Scientist: A loop arginine stands out at this site on the target, a bacterial MTH1187 family thiamine-binding protein.

The target sequence is: MALLAISVAPGGTGSTSVSEYVAKAIKVATEDGRVKVELGPMFSTLEGEFEDVWEVARKMHLALVEAGAPRIATSIKIDDRRDKESTIESKMSALNSRL

The starting nanobody, numbered sequentially rather than by an antibody scheme, is: QVQLVESGGGSAQPGGSLRLSCAVSGSLSLISARGWFRQAPGKQRELVARIFTEDGKTNYADSVKGRFTISRDNGWNTVYLQSNSLKPEDSAVYYCNVQDLIPERGIINVYWGQGTQVTVSS

Backbone model:
Amino acid sequence: MALLAISVAPGGTGSTSVSEYVAKAIKVATEDGRVKVELGPMFSTLEGEFEDVWEVARKMHLALVEAGAPRIATSIKIDDRRDKESTIESKMSALNSRL
Amino acid sequence: QVQLVESGGGSAQPGGSLRLSCAVSGSLSLISARGWFRQAPGKQRELVARIFTEDGKTNYADSVKGRFTISRDNGWNTVYLQSNSLKPEDSAVYYCNVQDLIPERGIINVYWGQGTQVTVSS
């Protein structure tokens, strides 16, 4: 299981246009159906098999291309833990127990 | 607890048919989609068919269009995949999949069945 945090943003558009592009990328992720999605204010987090989170992230980036964005900035962070299961819930629980 | 149980897998001859079933149970908030994925050895898991709860719209992989049909019972507790005109290329483990929305939390959950083997002899 892997966690992939992703943020997509078009370049050279207004602020209203930004949220419309982001919404299209989110719809791509939910319509794919392979991975859990947790929306966040700066990043969305995908949870699933490593190959699945990568493919969904690729599709989210390409959604902005298909929507006509002239420039796209995409940020990705991956936590791919293979020695035990890592989930959004388990990672938040571990952090919270230390705060 | 959400449980997905597949059945109906097995062996078939080329040109044959199988009907896969997936029984969905447990506490779910808002099921938005149900579907079937498959994985052949050494390949990435791929979409076969989905059906969306809101409008009943279906979506099929190009490789199965006209041969496979997704359907459901009236209560949406069971989803089916009628697989006709089977080919050796259809041999794979078939997984049932459901998507559950928790919109007030911005969470879209995905649940998988254990998989059922379909083998089409060459």

How does it meet that arginine?

Colleague: Target R34 lies against binder F37, V110 and W112. Nearby, CDR3 pairs backbone to backbone with a target strand at V37 and L39. These structures and binding effects are all predictions, as none of the binders has been made or tested.

Scientist: What does I108P, in CDR3, do?

Colleague: It is predicted to be very harmful. Binder I108 rests against target T30 and V37 and shares a backbone hydrogen bond with V37. Proline has no amide hydrogen and restricts the backbone, which probably spoils that pairing. No reliable binding arrangement emerges, so the starting design remains the parent.

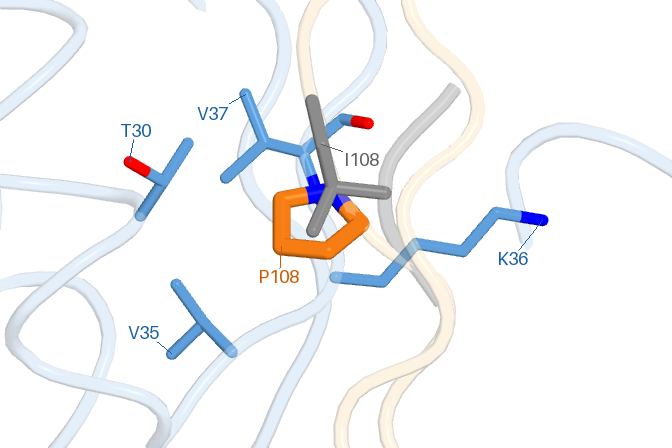
I108P is overlaid on the parent's pose near target T30 and V37, with the old side chain gray, the new one orange and target residues blue. Each close-up shows one of several predicted models, with close polar atoms joined by dashes; only those that persist from model to model count as bonds in the text.

Scientist: And T53V/I108T, in CDR2 and CDR3?

Colleague: That candidate is predicted to be helpful and becomes the parent. The smaller binder T108 gives up isoleucine's packing but keeps the backbone bond to target V37, while binder R50 gains a hydrogen bond to the target's D32 backbone. Binder position 53 has no lasting contact either way. The new bond may contribute, but neither mutation can be credited alone.

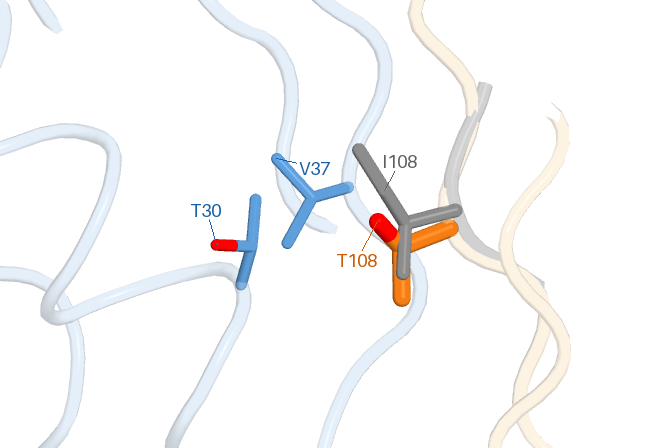
I108T is shown beside target T30 and V37.

Scientist: What about I31L/F52W, in CDR1 and CDR2?

Colleague: The pair is predicted to be advantageous, and both are carried forward. One reshapes an aliphatic side chain and the other enlarges an aromatic ring. Neither position steadily touches the target before or after, so contacts don't explain the gain.

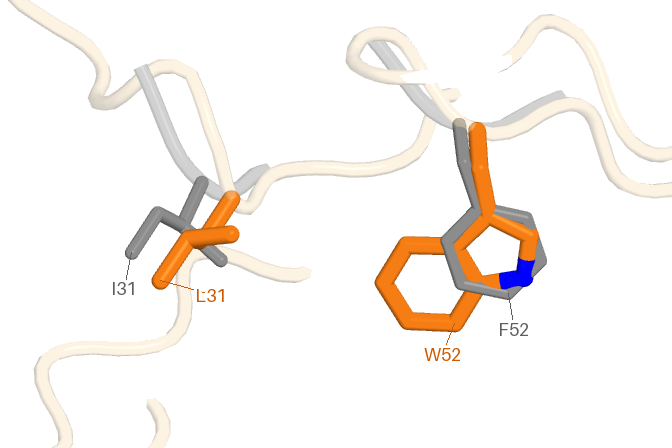
I31L/F52W is shown, with no target residue near enough to draw.

Scientist: How does L101I/V110P fare in CDR3?

Colleague: It is predicted to be severely damaging. In the parent, binder L101 grazes target T30, while binder V110 nestles against target G33, R34 and V35. The candidate has no convincing placement. Proline may distort the backbone beside that loop, though the two effects aren't separated.

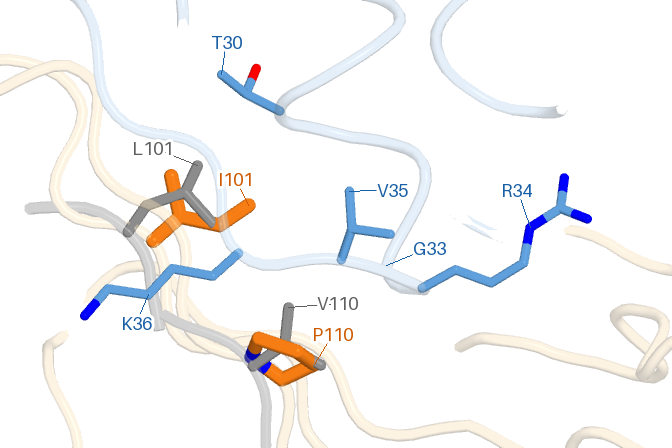
L101I/V110P appears with target T30 and G33 through K36.

Scientist: And L101F/N109R, in the same loop?

Colleague: This is predicted to be very harmful too. Binder L101 and N109 only brush target T30 and K36, respectively, yet replacing them leaves no dependable complex. The ring might crowd the interface, or arginine might be repelled by target K36, but such light contacts settle little.

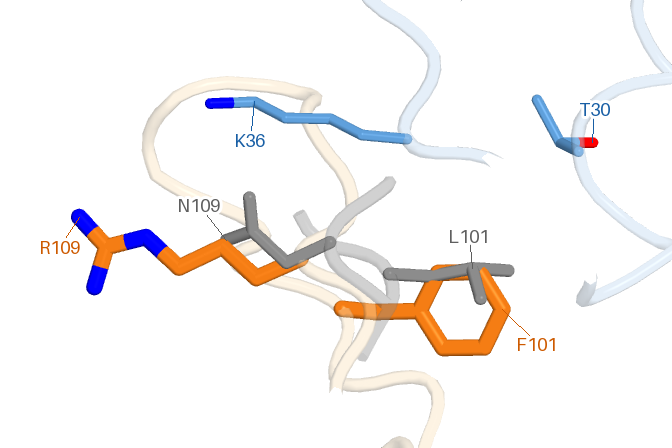
L101F/N109R is overlaid on the parent's pose beside target T30 and K36.

Scientist: What happens with Q99R/T108N?

Colleague: It is predicted to be highly damaging. Binder Q99, in CDR3, hydrogen-bonds to the target's T30 backbone and lies against G33, while binder T108 pairs with target V37. The candidate cannot be placed reliably. Arginine may be too long for glutamine's space, or asparagine may favor a strand less than threonine does.

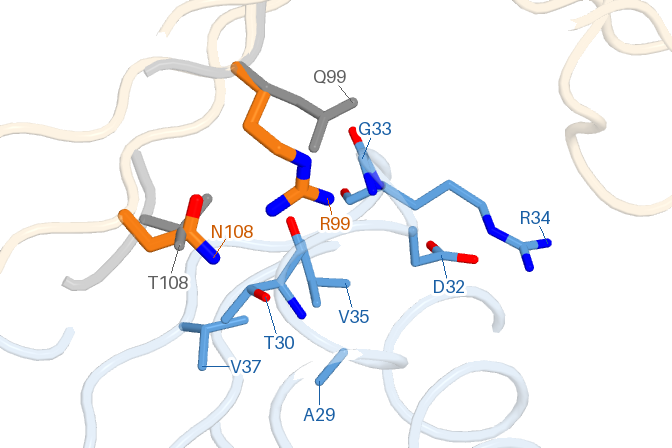
Q99R/T108N is laid onto the parent's pose near target T30, G33 and V37.

Scientist: What about V110Q alone?

Colleague: That mutation is predicted to be strongly harmful. Valine's fit against target G33, R34 and V35 gives way to an uncertain binding arrangement. With nothing else changed, I infer that this spot suits a compact, nonpolar side chain much better than a longer, polar one.

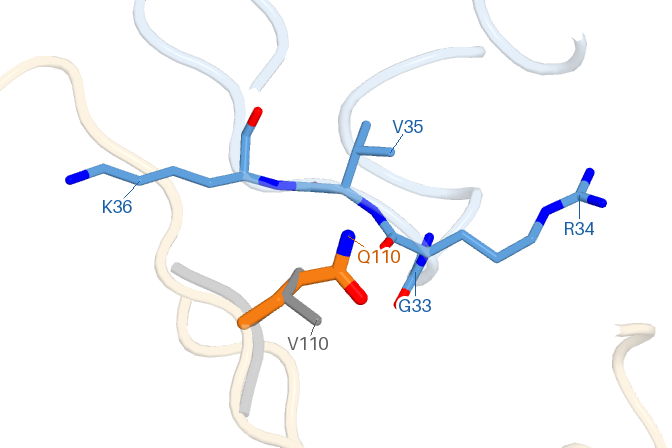
V110Q is overlaid on the parent's pose beside target G33 through K36.

Scientist: How does R50Y/T108V compare with the parent?

Colleague: It is predicted to be very damaging. Binder R50, in CDR2, donates hydrogen bonds to the target backbone at E31 and D32, where a helix ends. Tyrosine lacks arginine's charge and multiple donors, and no credible complex results. Valine could in principle keep the backbone bond to target V37, so R50Y is the likelier cause, though it isn't isolated.

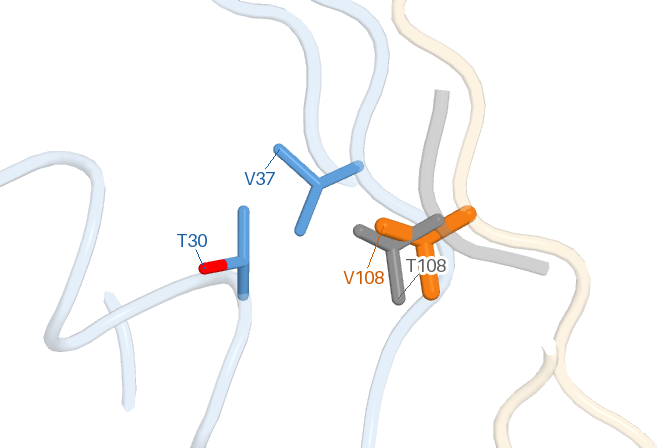
T108V is laid onto the parent's pose near target T30 and V37.

Scientist: And G106K/V110T, both in CDR3?

Colleague: Together they are predicted to be severely harmful. Binder G106 pairs its backbone with target L39, perhaps using a conformation that lysine finds difficult. Threonine resembles valine in shape but brings a hydroxyl to the packing against target G33, R34 and V35. Either could explain why the candidate finds no clear position.

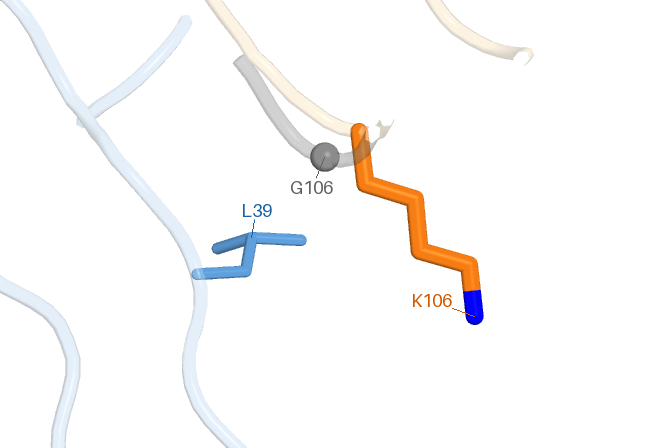
G106K is overlaid on the parent's pose beside target L39.

Scientist: What does Q99S/T108M do?

Colleague: It is predicted to be tolerated, with essentially no change, so the parent stays. Binder M108 adds packing against target T30 and V37 and keeps the backbone bond. However, the short binder S99 loses the hydrogen bond to target T30 and only skims G33, and binder F37 also loses touch with that glycine. The gains and losses may cancel.

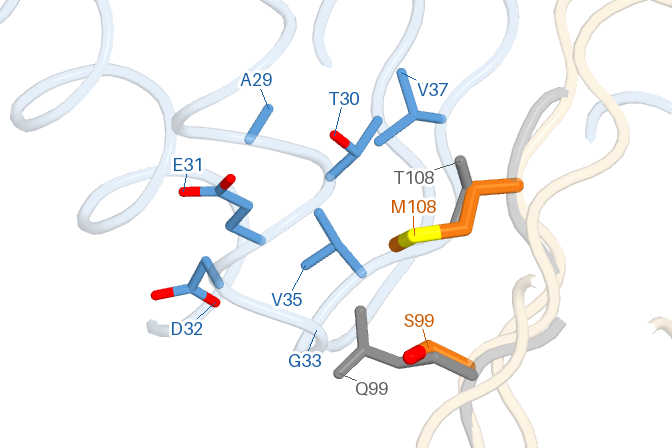
Q99S/T108M is shown with target residues including T30, G33 and V37.

Scientist: And L30R/T108M?

Colleague: This combination is predicted to be helpful, making it the new parent. Binder M108 again lies against target T30 and V37 with its backbone bond intact, this time with binder Q99 retained, although binder V110 loses contact with target G33. Binder position 30, in CDR1, has no persistent contact as leucine or arginine. Methionine's nonpolar reach is a plausible reason, but L30R may contribute.

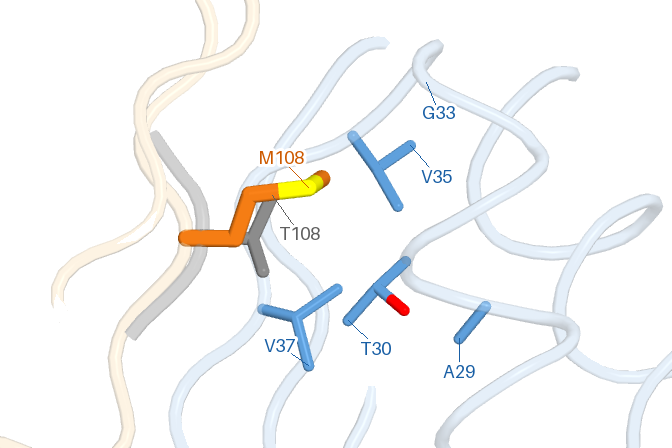
T108M appears with target A29, T30, G33, V35 and V37.

Scientist: What is the effect of R50S?

Colleague: It is predicted to be highly damaging. In this parent, binder R50 hydrogen-bonds to the target's E31 backbone, and with serine no trustworthy arrangement remains. Serine is probably too short to reach. Along with the tyrosine candidate, this suggests that the helix end favors a long, positively charged donor.

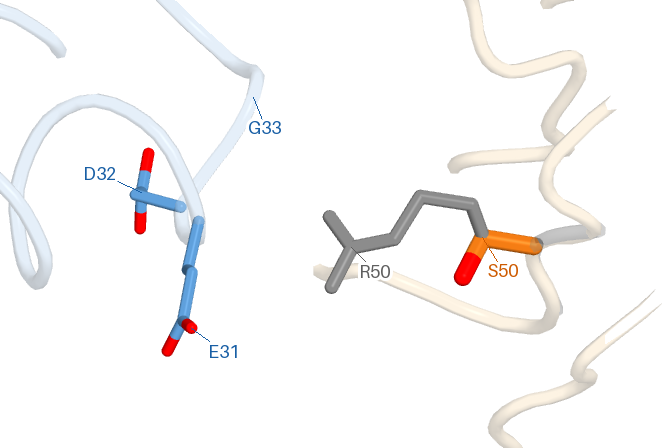
R50S is overlaid on the parent's pose near target E31, D32 and G33.

Scientist: How about Q99T/M108T?

Colleague: That pair is predicted to be very harmful. It removes the glutamine that meets target T30 and G33, along with the methionine lying against T30 and V37, and leaves the complex unresolved. An earlier parent carries T108, which casts suspicion on the short, branched T99. Shortening both side chains beside target T30 could also be responsible.

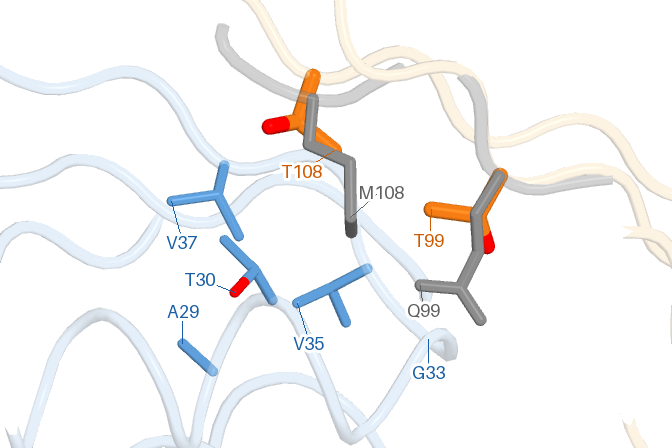
Q99T/M108T is laid onto the parent's pose near target T30, G33 and V37.

Scientist: What comes of G106D/V110A?

Colleague: It is predicted to be severely damaging. Aspartate adds bulk and charge where the binder's glycine pairs with target L39, while alanine trims the side chain now touching target R34, V35 and K36. No reliable placement survives. Reduced backbone freedom and lost packing are both plausible causes.

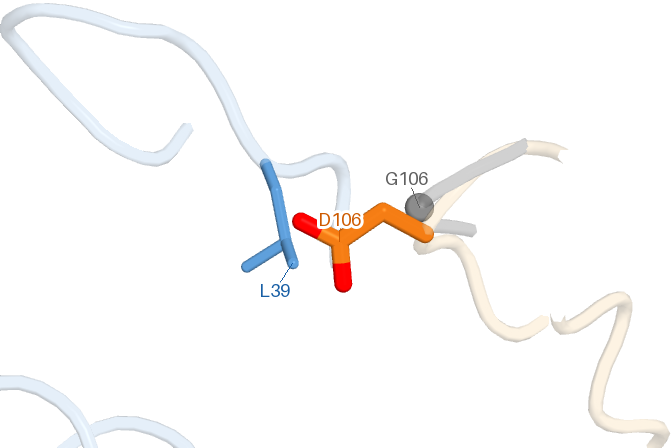
G106D is overlaid on the parent's pose next to target L39.

Scientist: And M108F?

Colleague: Phenylalanine is predicted to be advantageous, and this candidate becomes the parent. Binder F108 keeps the packing against target T30 and V37 and the backbone bond to V37, and it also reaches L39. Binder V110 regains contact with target G33. This mutation alone earns the credit, probably because its broad ring covers more of the nonpolar surface between helix and strand.

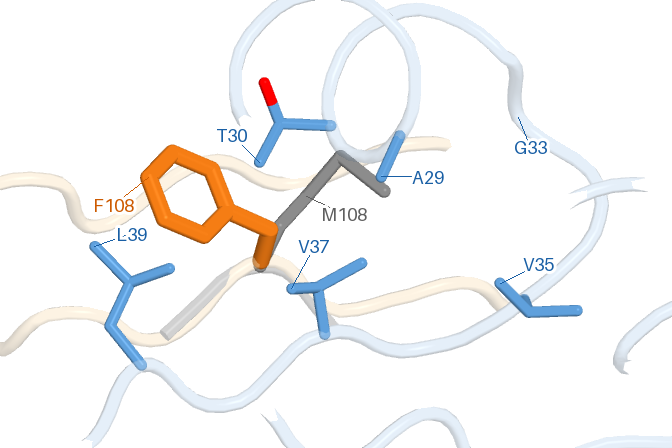
M108F is shown with target residues including T30, V37 and L39.

Scientist: What about its CDR3 neighbor, with I107M?

Colleague: That is predicted to be strongly harmful. Binder I107 leans against target E38, whereas methionine holds no steady contact, and the nanobody shifts on the target. Both residues are nonpolar, so shape probably matters here. Isoleucine branches close to the backbone and may steady the strand in a way that flexible methionine cannot.

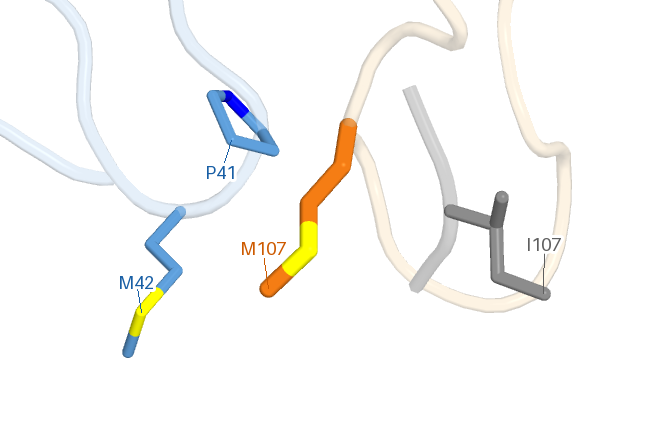
I107M is shown near target P41 and M42, with the parent laid onto the new pose.

Scientist: How does F108G/V110I fare?

Colleague: It is predicted to be very damaging. Glycine removes the ring touching target T30, V37 and L39 and loosens the paired backbone, while isoleucine adds bulk against target G33 through K36. The candidate has no dependable binding arrangement. Losing the ring is a plausible cause, but V110I cannot be judged separately.

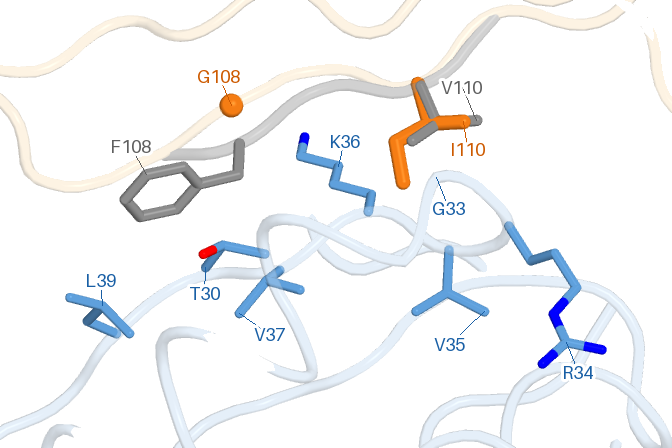
F108G/V110I is overlaid on the parent's pose near target T30, R34, V37 and L39.

Scientist: Which design comes out best overall?

Colleague: The one carrying L30R/I31L/F52W/T53V/I108F. It is predicted to bind far better than the start, and its interface is modelled with confidence.

Its sequence is: QVQLVESGGGSAQPGGSLRLSCAVSGSLSRLSARGWFRQAPGKQRELVARIWVEDGKTNYADSVKGRFTISRDNGWNTVYLQSNSLKPEDSAVYYCNVQDLIPERGIFNVYWGQGTQVTVSS

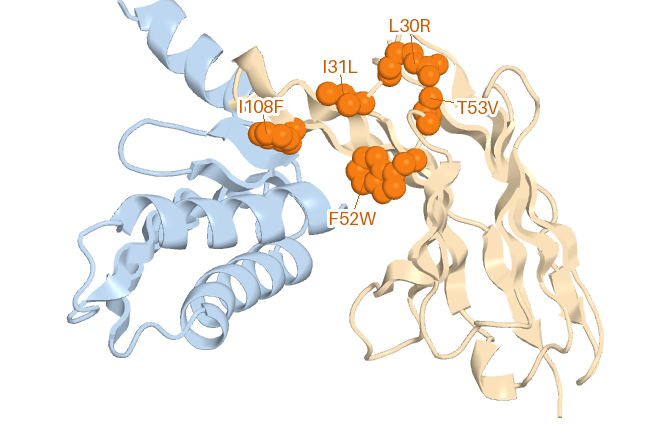
The whole final complex shows the target in pale blue and the binder in pale orange, with side chains that differ from the start as orange spheres.

Scientist: So what does this target want from a binder?

Colleague: The predictions favor a CDR3 that pairs with the target's strand, with binder G106 bonding to target L39 and binder position 108 to target V37. Isoleucine, threonine and methionine all keep the latter bond, but phenylalanine is favored and spreads across target T30, V37 and L39. On either side, they favor branched, nonpolar binder residues, with I107 against target E38 and V110 against the target's R34 loop.

Around that loop and the helix end, they favor binder side chains that hydrogen-bond to the target backbone, R50 to target E31 and D32, and N97 to target G33. Binder Q99 ends up resting on that glycine, and serine is tolerated in its place alongside T108M. The binder's unvaried framework contributes too, as F37 and W112 flank target R34, R45 forms a salt bridge with target D52, and Q44 touches target E55.

The clearest things to avoid in the binder are proline at 108, glutamine at 110, methionine at 107 and serine at 50, each predicted to be very harmful alone. Charged residues at 106, arginine or threonine at 99, and the other replacements at 101, 109 and 110 also look unfavorable, as do glycine and asparagine at 108, though that evidence comes only from paired mutations.